The target was a GGDEF domain-containing protein from Erysipelotrichaceae.

Target sequence: MYDTIKSEHIHPTFVALGDIDDFKYINDHYGHMCGDYVLVSIATIIKDILFQSVGIVRWGGEEIVLLFEDEDVMMPKAMLEQIRQKIEAFDFNFDDQHIQVTMTFGLSAVLDDVDDAIQNADEHMYQGKRSGKNQIIS

Starting nanobody (VHH), numbered sequentially along the chain: QVQLVESGGGLVRPGGSLRLSCAASGSISSFDVMGWYRQAPGKQRELVARIGLFGSTDYADSVKGRFTISRDNAKNAVYLQMNSLKPEDTAVYYCNAKNYDGGLHEYWGQGTQVTVSS

Modelled complex:
């Protein structure tokens, strides 16, 4: 993933990492087929809202990596906030079970090295998880 | 109920221009994705252009550089400026919109005929 970013001459200005809150609980309580449904639904929501506004890079599982080329942090923040709100409000309905799902995001500027920015975004995401989930830390 | 209403279709000669408009009626605050599809007789419906909430766009290769999509979020409207029209652009053009407020809601217009003929 990181090597692909460098070799394809992608020059992001911001990176975000997002992670589905309490995804283990969803799988354990509702089953893995429900977990897969949640993953696909979230990926669809994010893709339709962002389109080609970002280079969407997904590592698999419940984590997603987003690459931005915006000059100002305000646009990535606005995009992430829309995604967060839409996911929180979405009625995930699997076998007549209605599930509320949220995500936590970490956002970091890319200063010198995209790998450093990914590490910073991951640390921000972890801070968000520990301070209440369902938020964006930048 | 939300209804999408297209306008602006018609008959035009090759090289001409048309502007399609699509507006929502009913009680809805916004759409996340809006766009245009077209279907010529005997062909499958195909994407023409889409525009996201943040203004990024996606165009079919056959219309790049000739068509421009735009949206007005305050009016819940989407527009397609079609320039340098060709006979192969002849089709019924359908407005499409998606909304992720509480669930996936997808809407289609009735379609408007665009005919490019000598």
């Amino acid at each position: 993933m990181y090597d692909t970013i460098k070799s394809e001459h992608i020059h992001p200005t911001f990176v975000a990492l997002g992670d589905i809150d309490d995804f283990k609980y969803i799988n354990d309580h509702y089953g893995h087929m429900c977990g897969d449904y949640v993953l696909v639904s979230i990926a669809t929501i994010i893709k339709d809202i962002l389109f080609q506004s970002v280079g969407i890079v997904r590592w698999g599982g419940e984590e997603i990596v987003l690459l931005f080329e915006d000059e100002d942090v305000m646009m990535p923040k606005a995009m992430l906030e829309q995604i967060r709100q839409k996911i929180e409000a979405f009625d995930f309905n699997f076998d007549d079970q209605h599930i509320q799902v949220t995500m936590t995001f970490g956002l970091s500027a890319v200063l010198d090295d995209v790998d450093d920015a990914i590490q910073n975004a991951d640390e921000h995401m972890y801070q968000g998880k520990r301070s209440g989930k369902n938020q964006i830390i930048s | 109920q939300v209804q999408l209403v297209e306008s602006g279709g018609g008959l035009v000669r090759p090289g001409g221009s048309l502007r399609l408009s699509c507006a929502a009626s009913g009680s809805i605050s916004s759409f996340d994705v809006m766009g245009w599809y077209r279907q010529a007789p005997g062909k499958q419906r195909e994407l023409v252009a889409r525009i996201g909430l943040f203004g990024s766009t996606d165009y079919a290769d056959s219309v790049k550089g000739r068509f421009t999509i735009s949206r007005d979020n305050a009016k819940n409207a989407v527009y397609l400026q079609m320039n340098s029209l060709k006979p192969e652009d002849t089709a019924v053009y359908y407005c499409n919109a998606k909304n992720y407020d509480g669930g996936l809601h997808e809407y289609w217009g009735q379609g408007t005929q665009v005919t490019v003929s000598s």

All structures and effects on binding described here were computed with a model, not measured.

## Round 1: Y100→H

The binder's Y100, in CDR3, packed against target residues I45, D48 and F90 and hydrogen-bonded to D48. With Y100→H in the sequence, predicted affinity was lower, and the starting design remained the parent sequence. The variant could not be placed reliably on the target. Histidine's smaller, more polar ring may have been unable to cover the hydrophobic patch while also reaching D48.

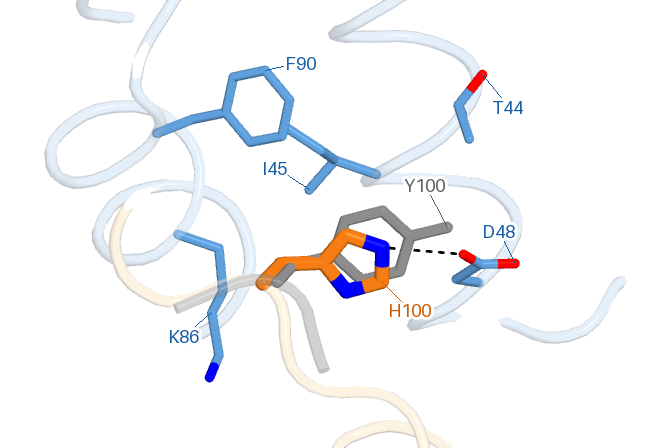
Y100→H near target T44, I45, D48, K86 and F90, with the old side chain in gray, the new one in orange and target residues in blue. Throughout, dashed lines are the polar contacts of just the one model drawn; the text counts only contacts that most of the models share.

## Round 2: S56→R

In CDR2, S56 hydrogen-bonded to the backbone of target L50 and to target S53, against which it also packed. For this binder, S56→R was predicted to help binding greatly, and the variant became the parent sequence.

Arginine traded those contacts for packing on target F51 and M79 and a salt bridge with D70. Elsewhere, binder D32 gained a hydrogen bond to target Q82 and Y100 packed on K86, while F54 lost touch with I49. Longer reach may have helped, but with several contacts shifting, the gain could not be pinned on one.

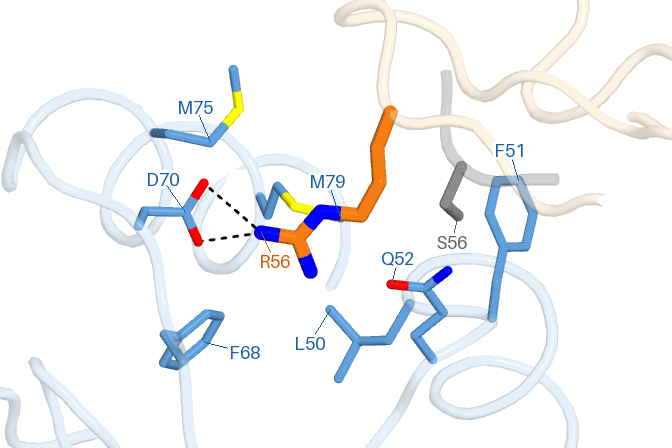
S56→R with target L50, F51, D70, M75 and M79.

## Round 3: L53→F

The binder's L53, in CDR2, rested against target Q82. In terms of modelled binding, L53→F left the binder on par with the parent sequence, and it was not kept. Phenylalanine only grazed Q82, so its larger ring apparently found no additional surface to bury.

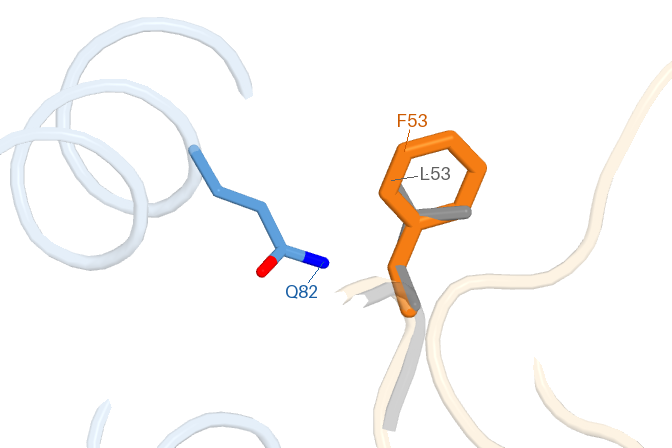
L53→F beside target Q82.

## Round 4: G52→N

G52, in CDR2, made only marginal contact with target F51. With G52→N engineered in, the binder was predicted to be a tighter partner for the target, and the edit was carried forward.

Asparagine packed on F51 and hydrogen-bonded to the backbone of target I49. Binder D32 and Y100 also gained packing on I49, and R56 on target S53, while L53 drew away from Q82 and D101 lost its salt bridge with K86. A compact amide probably suited the site because it could pair with the target's backbone without needing much room.

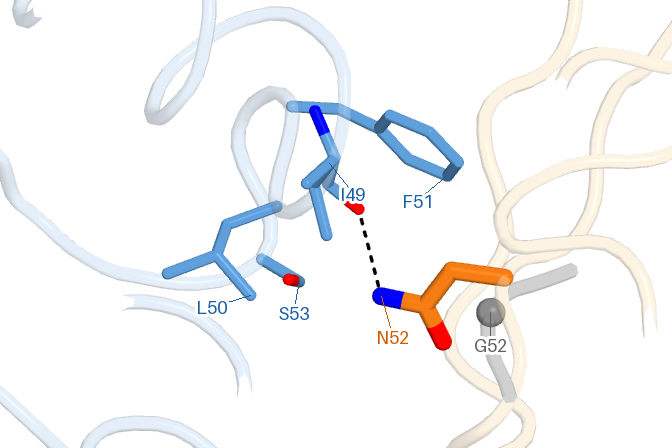
G52→N with target I49, L50, F51 and S53.

## Round 5: F54→L

The ring of binder F54, in CDR2, lay against M75, A78, M79 and Q82, all helical residues of the target. With the parent sequence as the baseline, F54→L sharply lowered predicted affinity and was rejected.

Leucine reached only A78 and M79. Binder D32 also lost contact with target I49, R56 with S53, and N99 its hydrogen bond to K86, although V33 gained packing on D48 and the D101 salt bridge with K86 returned. This methionine-rich surface seemed to favor a broad aromatic ring, with hydrophobicity alone being insufficient.

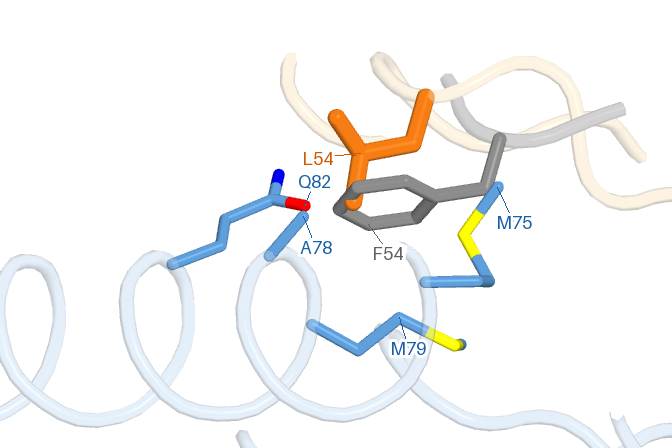
F54→L against target M75, A78, M79 and Q82.

## Round 6: I51→Y

The binder's I51, in CDR2, scarcely reached target F51. I51→Y was expected to leave affinity essentially intact and was not adopted. Tyrosine made no closer contact with F51, and binder D32 lost its hydrogen bond to target Q82. The position probably contributed little directly to the interface.

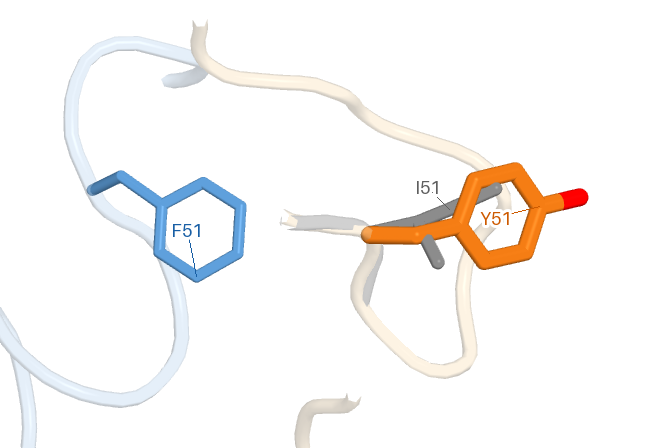
I51→Y near target F51.

## Round 7: G103→D

G103, in CDR3, just brushed target F90. Once G103→D was in place, computed affinity was about the same, so the parent sequence stood. Aspartate stayed at the fringe of F90, and binder K98 gained packing on target D48. The new negative charge had no partner, which may explain why it added nothing.

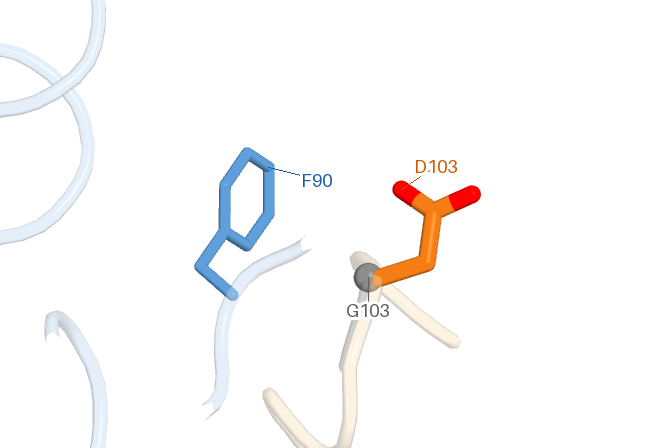
G103→D near target F90.

## Round 8: R56→N

In the parent sequence, R56 packed on target S53 and M79 and formed a salt bridge with D70. R56→N was predicted to be roughly binding-neutral, and arginine was retained.

Asparagine kept only the packing on S53. The D70 salt bridge and the M79 contact therefore looked dispensable, at least with binder N52 present. That cautioned against crediting the gain in round 2 to charge pairing alone.

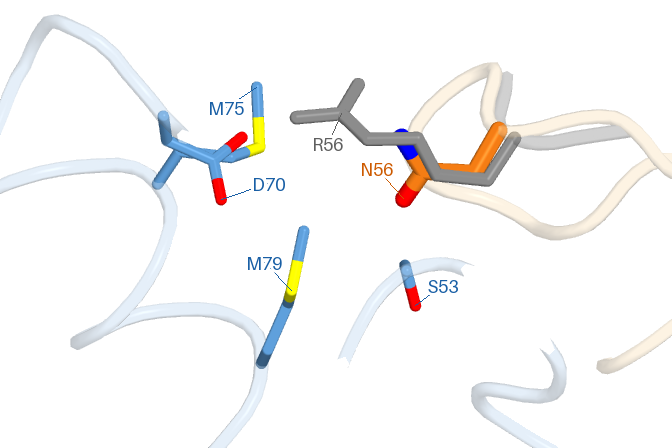
R56→N with target S53, D70, M75 and M79.

## Round 9: N52→Y

Binder N52 hydrogen-bonded to the backbone of target I49 and packed on F51. In terms of predicted binding, N52→Y made the binder far inferior to the parent sequence, and it was discarded. No dependable bound arrangement emerged. A plausible reason was that tyrosine was too bulky for a position so close to the target's backbone, and could not reproduce the amide's hydrogen bond.

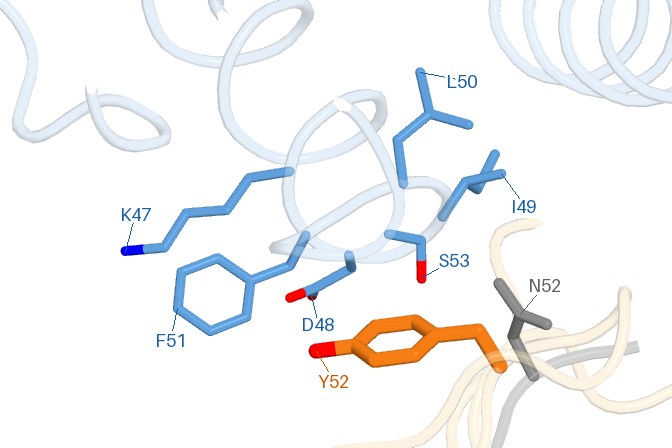
N52→Y with target D48, I49, L50 and F51.

## Round 10: N52→K

N52→K replaced the same asparagine, with its contacts to target I49 and F51, by a long, flexible, positively charged residue. The target was predicted to find this binder a much looser partner, and N52 stayed.

Again the model could not settle on a bound arrangement. Since both glycine and asparagine had been accommodated, limited space was the simplest explanation for the lysine and tyrosine results. Burying a charge may have added to the cost.

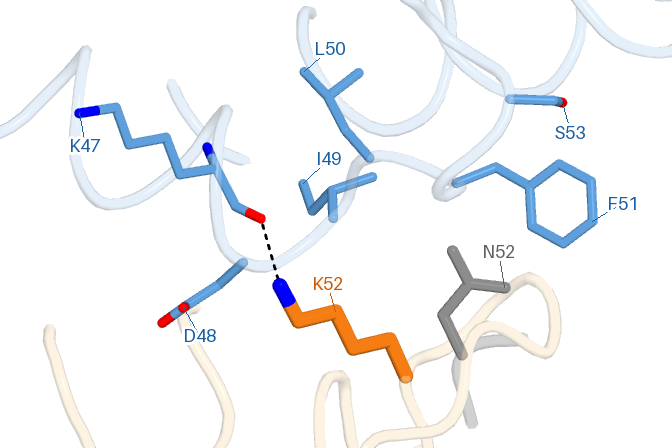
N52→K with target K47, D48, I49 and F51.

## Round 11: L53→Y

By this point, binder L53 made only glancing contact with target Q82. Relative to the parent sequence, L53→Y kept modelled affinity near baseline and was not carried forward. Tyrosine likewise only skimmed Q82, and binder R56 lost its packing on target M79. As with phenylalanine, the ring seemed to have little to lie against.

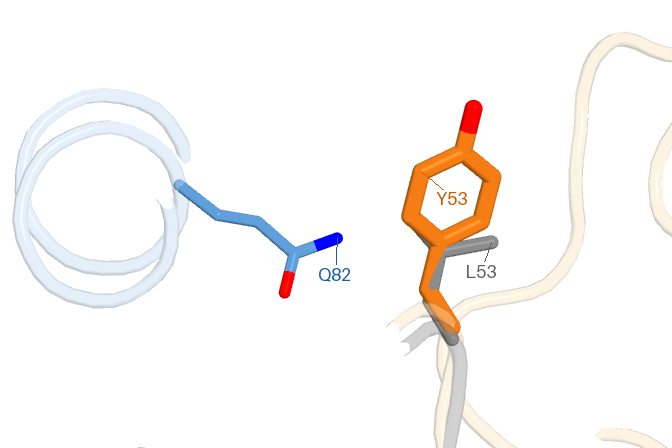
L53→Y beside target Q82.

## Round 12: R56→H

This round returned to binder R56, which touched target S53 and M79 and paired with D70. R56→H was expected to leave affinity largely unchanged, and the parent sequence kept its arginine.

Histidine packed on S53 and M79 and hydrogen-bonded to S53, but formed no salt bridge. Arginine, asparagine and histidine thus performed alike, suggesting that several polar side chains larger than serine could serve here.

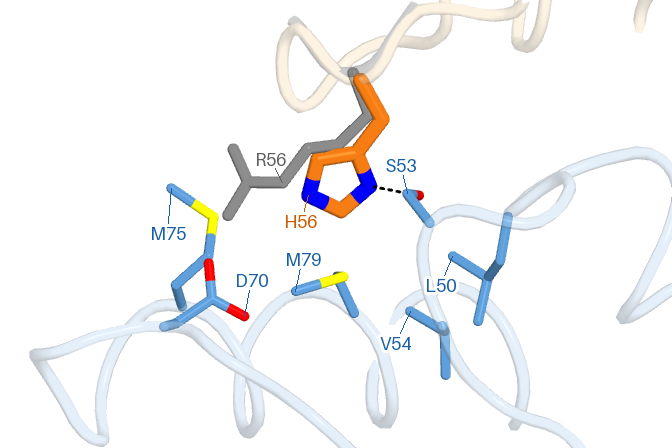
R56→H with target L50, S53, D70 and M79.

## Round 13: G103→V

Binder G103 still sat at the edge of the interface, hardly touching target F90. With G103→V in the sequence, predicted affinity was higher, and the variant became the parent sequence.

Valine also hardly touched F90. Binder K98 gained packing on target D48, but that had happened with aspartate too, without benefit, so the contacts did not explain the gain. The branched side chain may have restrained CDR3 in a useful conformation.

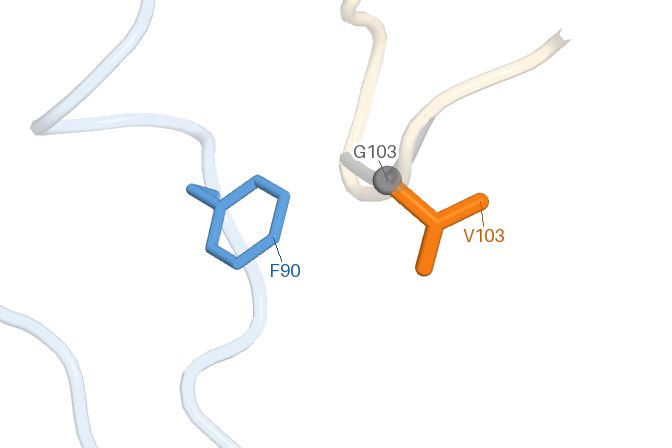
G103→V near target F90.

## Round 14: K98→R

In CDR3, K98 packed on target D48 and formed a salt bridge with it. For this binder, K98→R was computed to be about neutral for binding and was not kept. Arginine preserved the salt bridge but lost the packing, which suggested that either positive side chain could do the job.

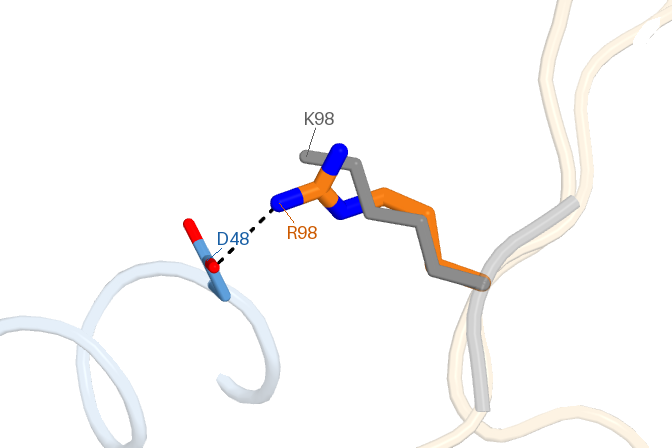
K98→R opposite target D48.

## Round 15: F54→S

F54→S put a small polar residue in place of the binder ring that covered target M75, A78, M79 and Q82. In modelled binding, the edit made the binder inferior to the parent sequence, and F54 was retained.

Serine touched only M79, and binder K98 lost its packing on target D48. Reduced coverage of the helix was again the likely cause. The lost coverage did not explain why the drop was milder than with leucine, though the two edits were made on different parent sequences.

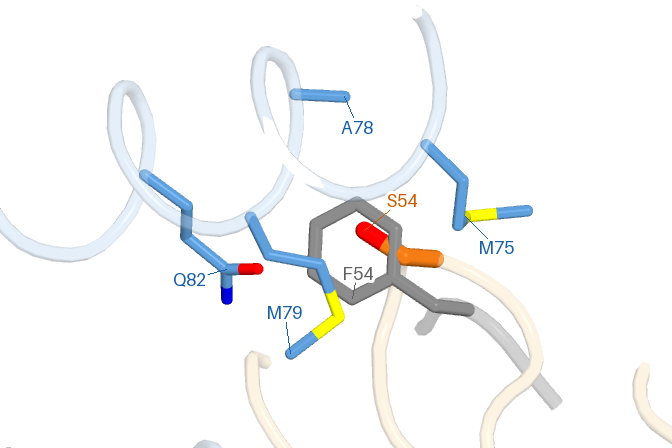
F54→S against target M75, A78, M79 and Q82.

## Round 16: L53→R

Binder L53 remained only loosely in touch with target Q82. With L53→R engineered in, the binder was predicted to hold the target about as tightly as before, and the edit was not adopted.

Arginine brought its positive charge close to that of target K86, while binder D32 lost its hydrogen bond to Q82 and its packing on K86. The position was probably exposed enough to tolerate even this unfavorable pairing.

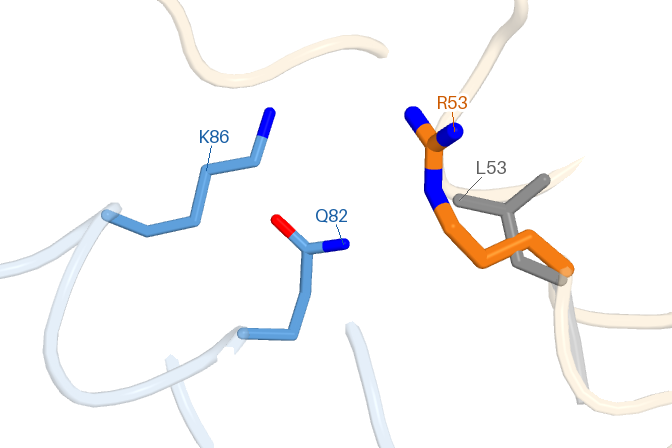
L53→R near target Q82 and K86.

## The resulting design

The best design carried S56→R, G52→N and G103→V. It was predicted to bind far better than the starting nanobody, with a confidently modelled interface.

Final sequence: QVQLVESGGGLVRPGGSLRLSCAASGSISSFDVMGWYRQAPGKQRELVARINLFGRTDYADSVKGRFTISRDNAKNAVYLQMNSLKPEDTAVYYCNAKNYDGVLHEYWGQGTQVTVSS

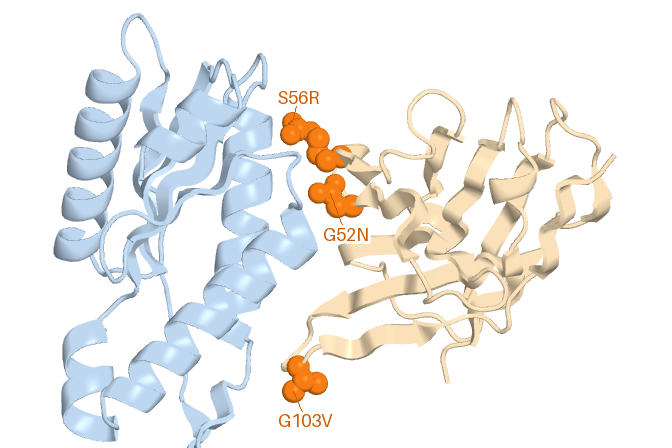
The whole final complex, with the target in pale blue, the binder in pale orange and side chains that differ from the start as orange spheres.

## What the predictions favored

The predictions favored two aromatic anchors on the binder: F54 across target M75, A78, M79 and Q82, and Y100 against I45, D48, I49, K86 and F90. At binder position 52, they favored a compact asparagine that hydrogen-bonded to the backbone of target I49 and packed on F51. Position 56 did well with a polar residue larger than serine, and a salt bridge to target D70 appeared optional. Valine was preferred at 103, for reasons the contacts left open.

Charge pairs supported these anchors. Either lysine or arginine at binder position 98 paired with target D48. Binder R50 also paired with D48, D32 paired with K86, and G102 made a backbone hydrogen bond with D91, though those three positions were never edited.

The changes to avoid, according to the predictions, were smaller side chains at binder positions 54 and 100 and bulky or long, charged ones at 52. Enlarging positions 51 and 53 brought no predicted benefit.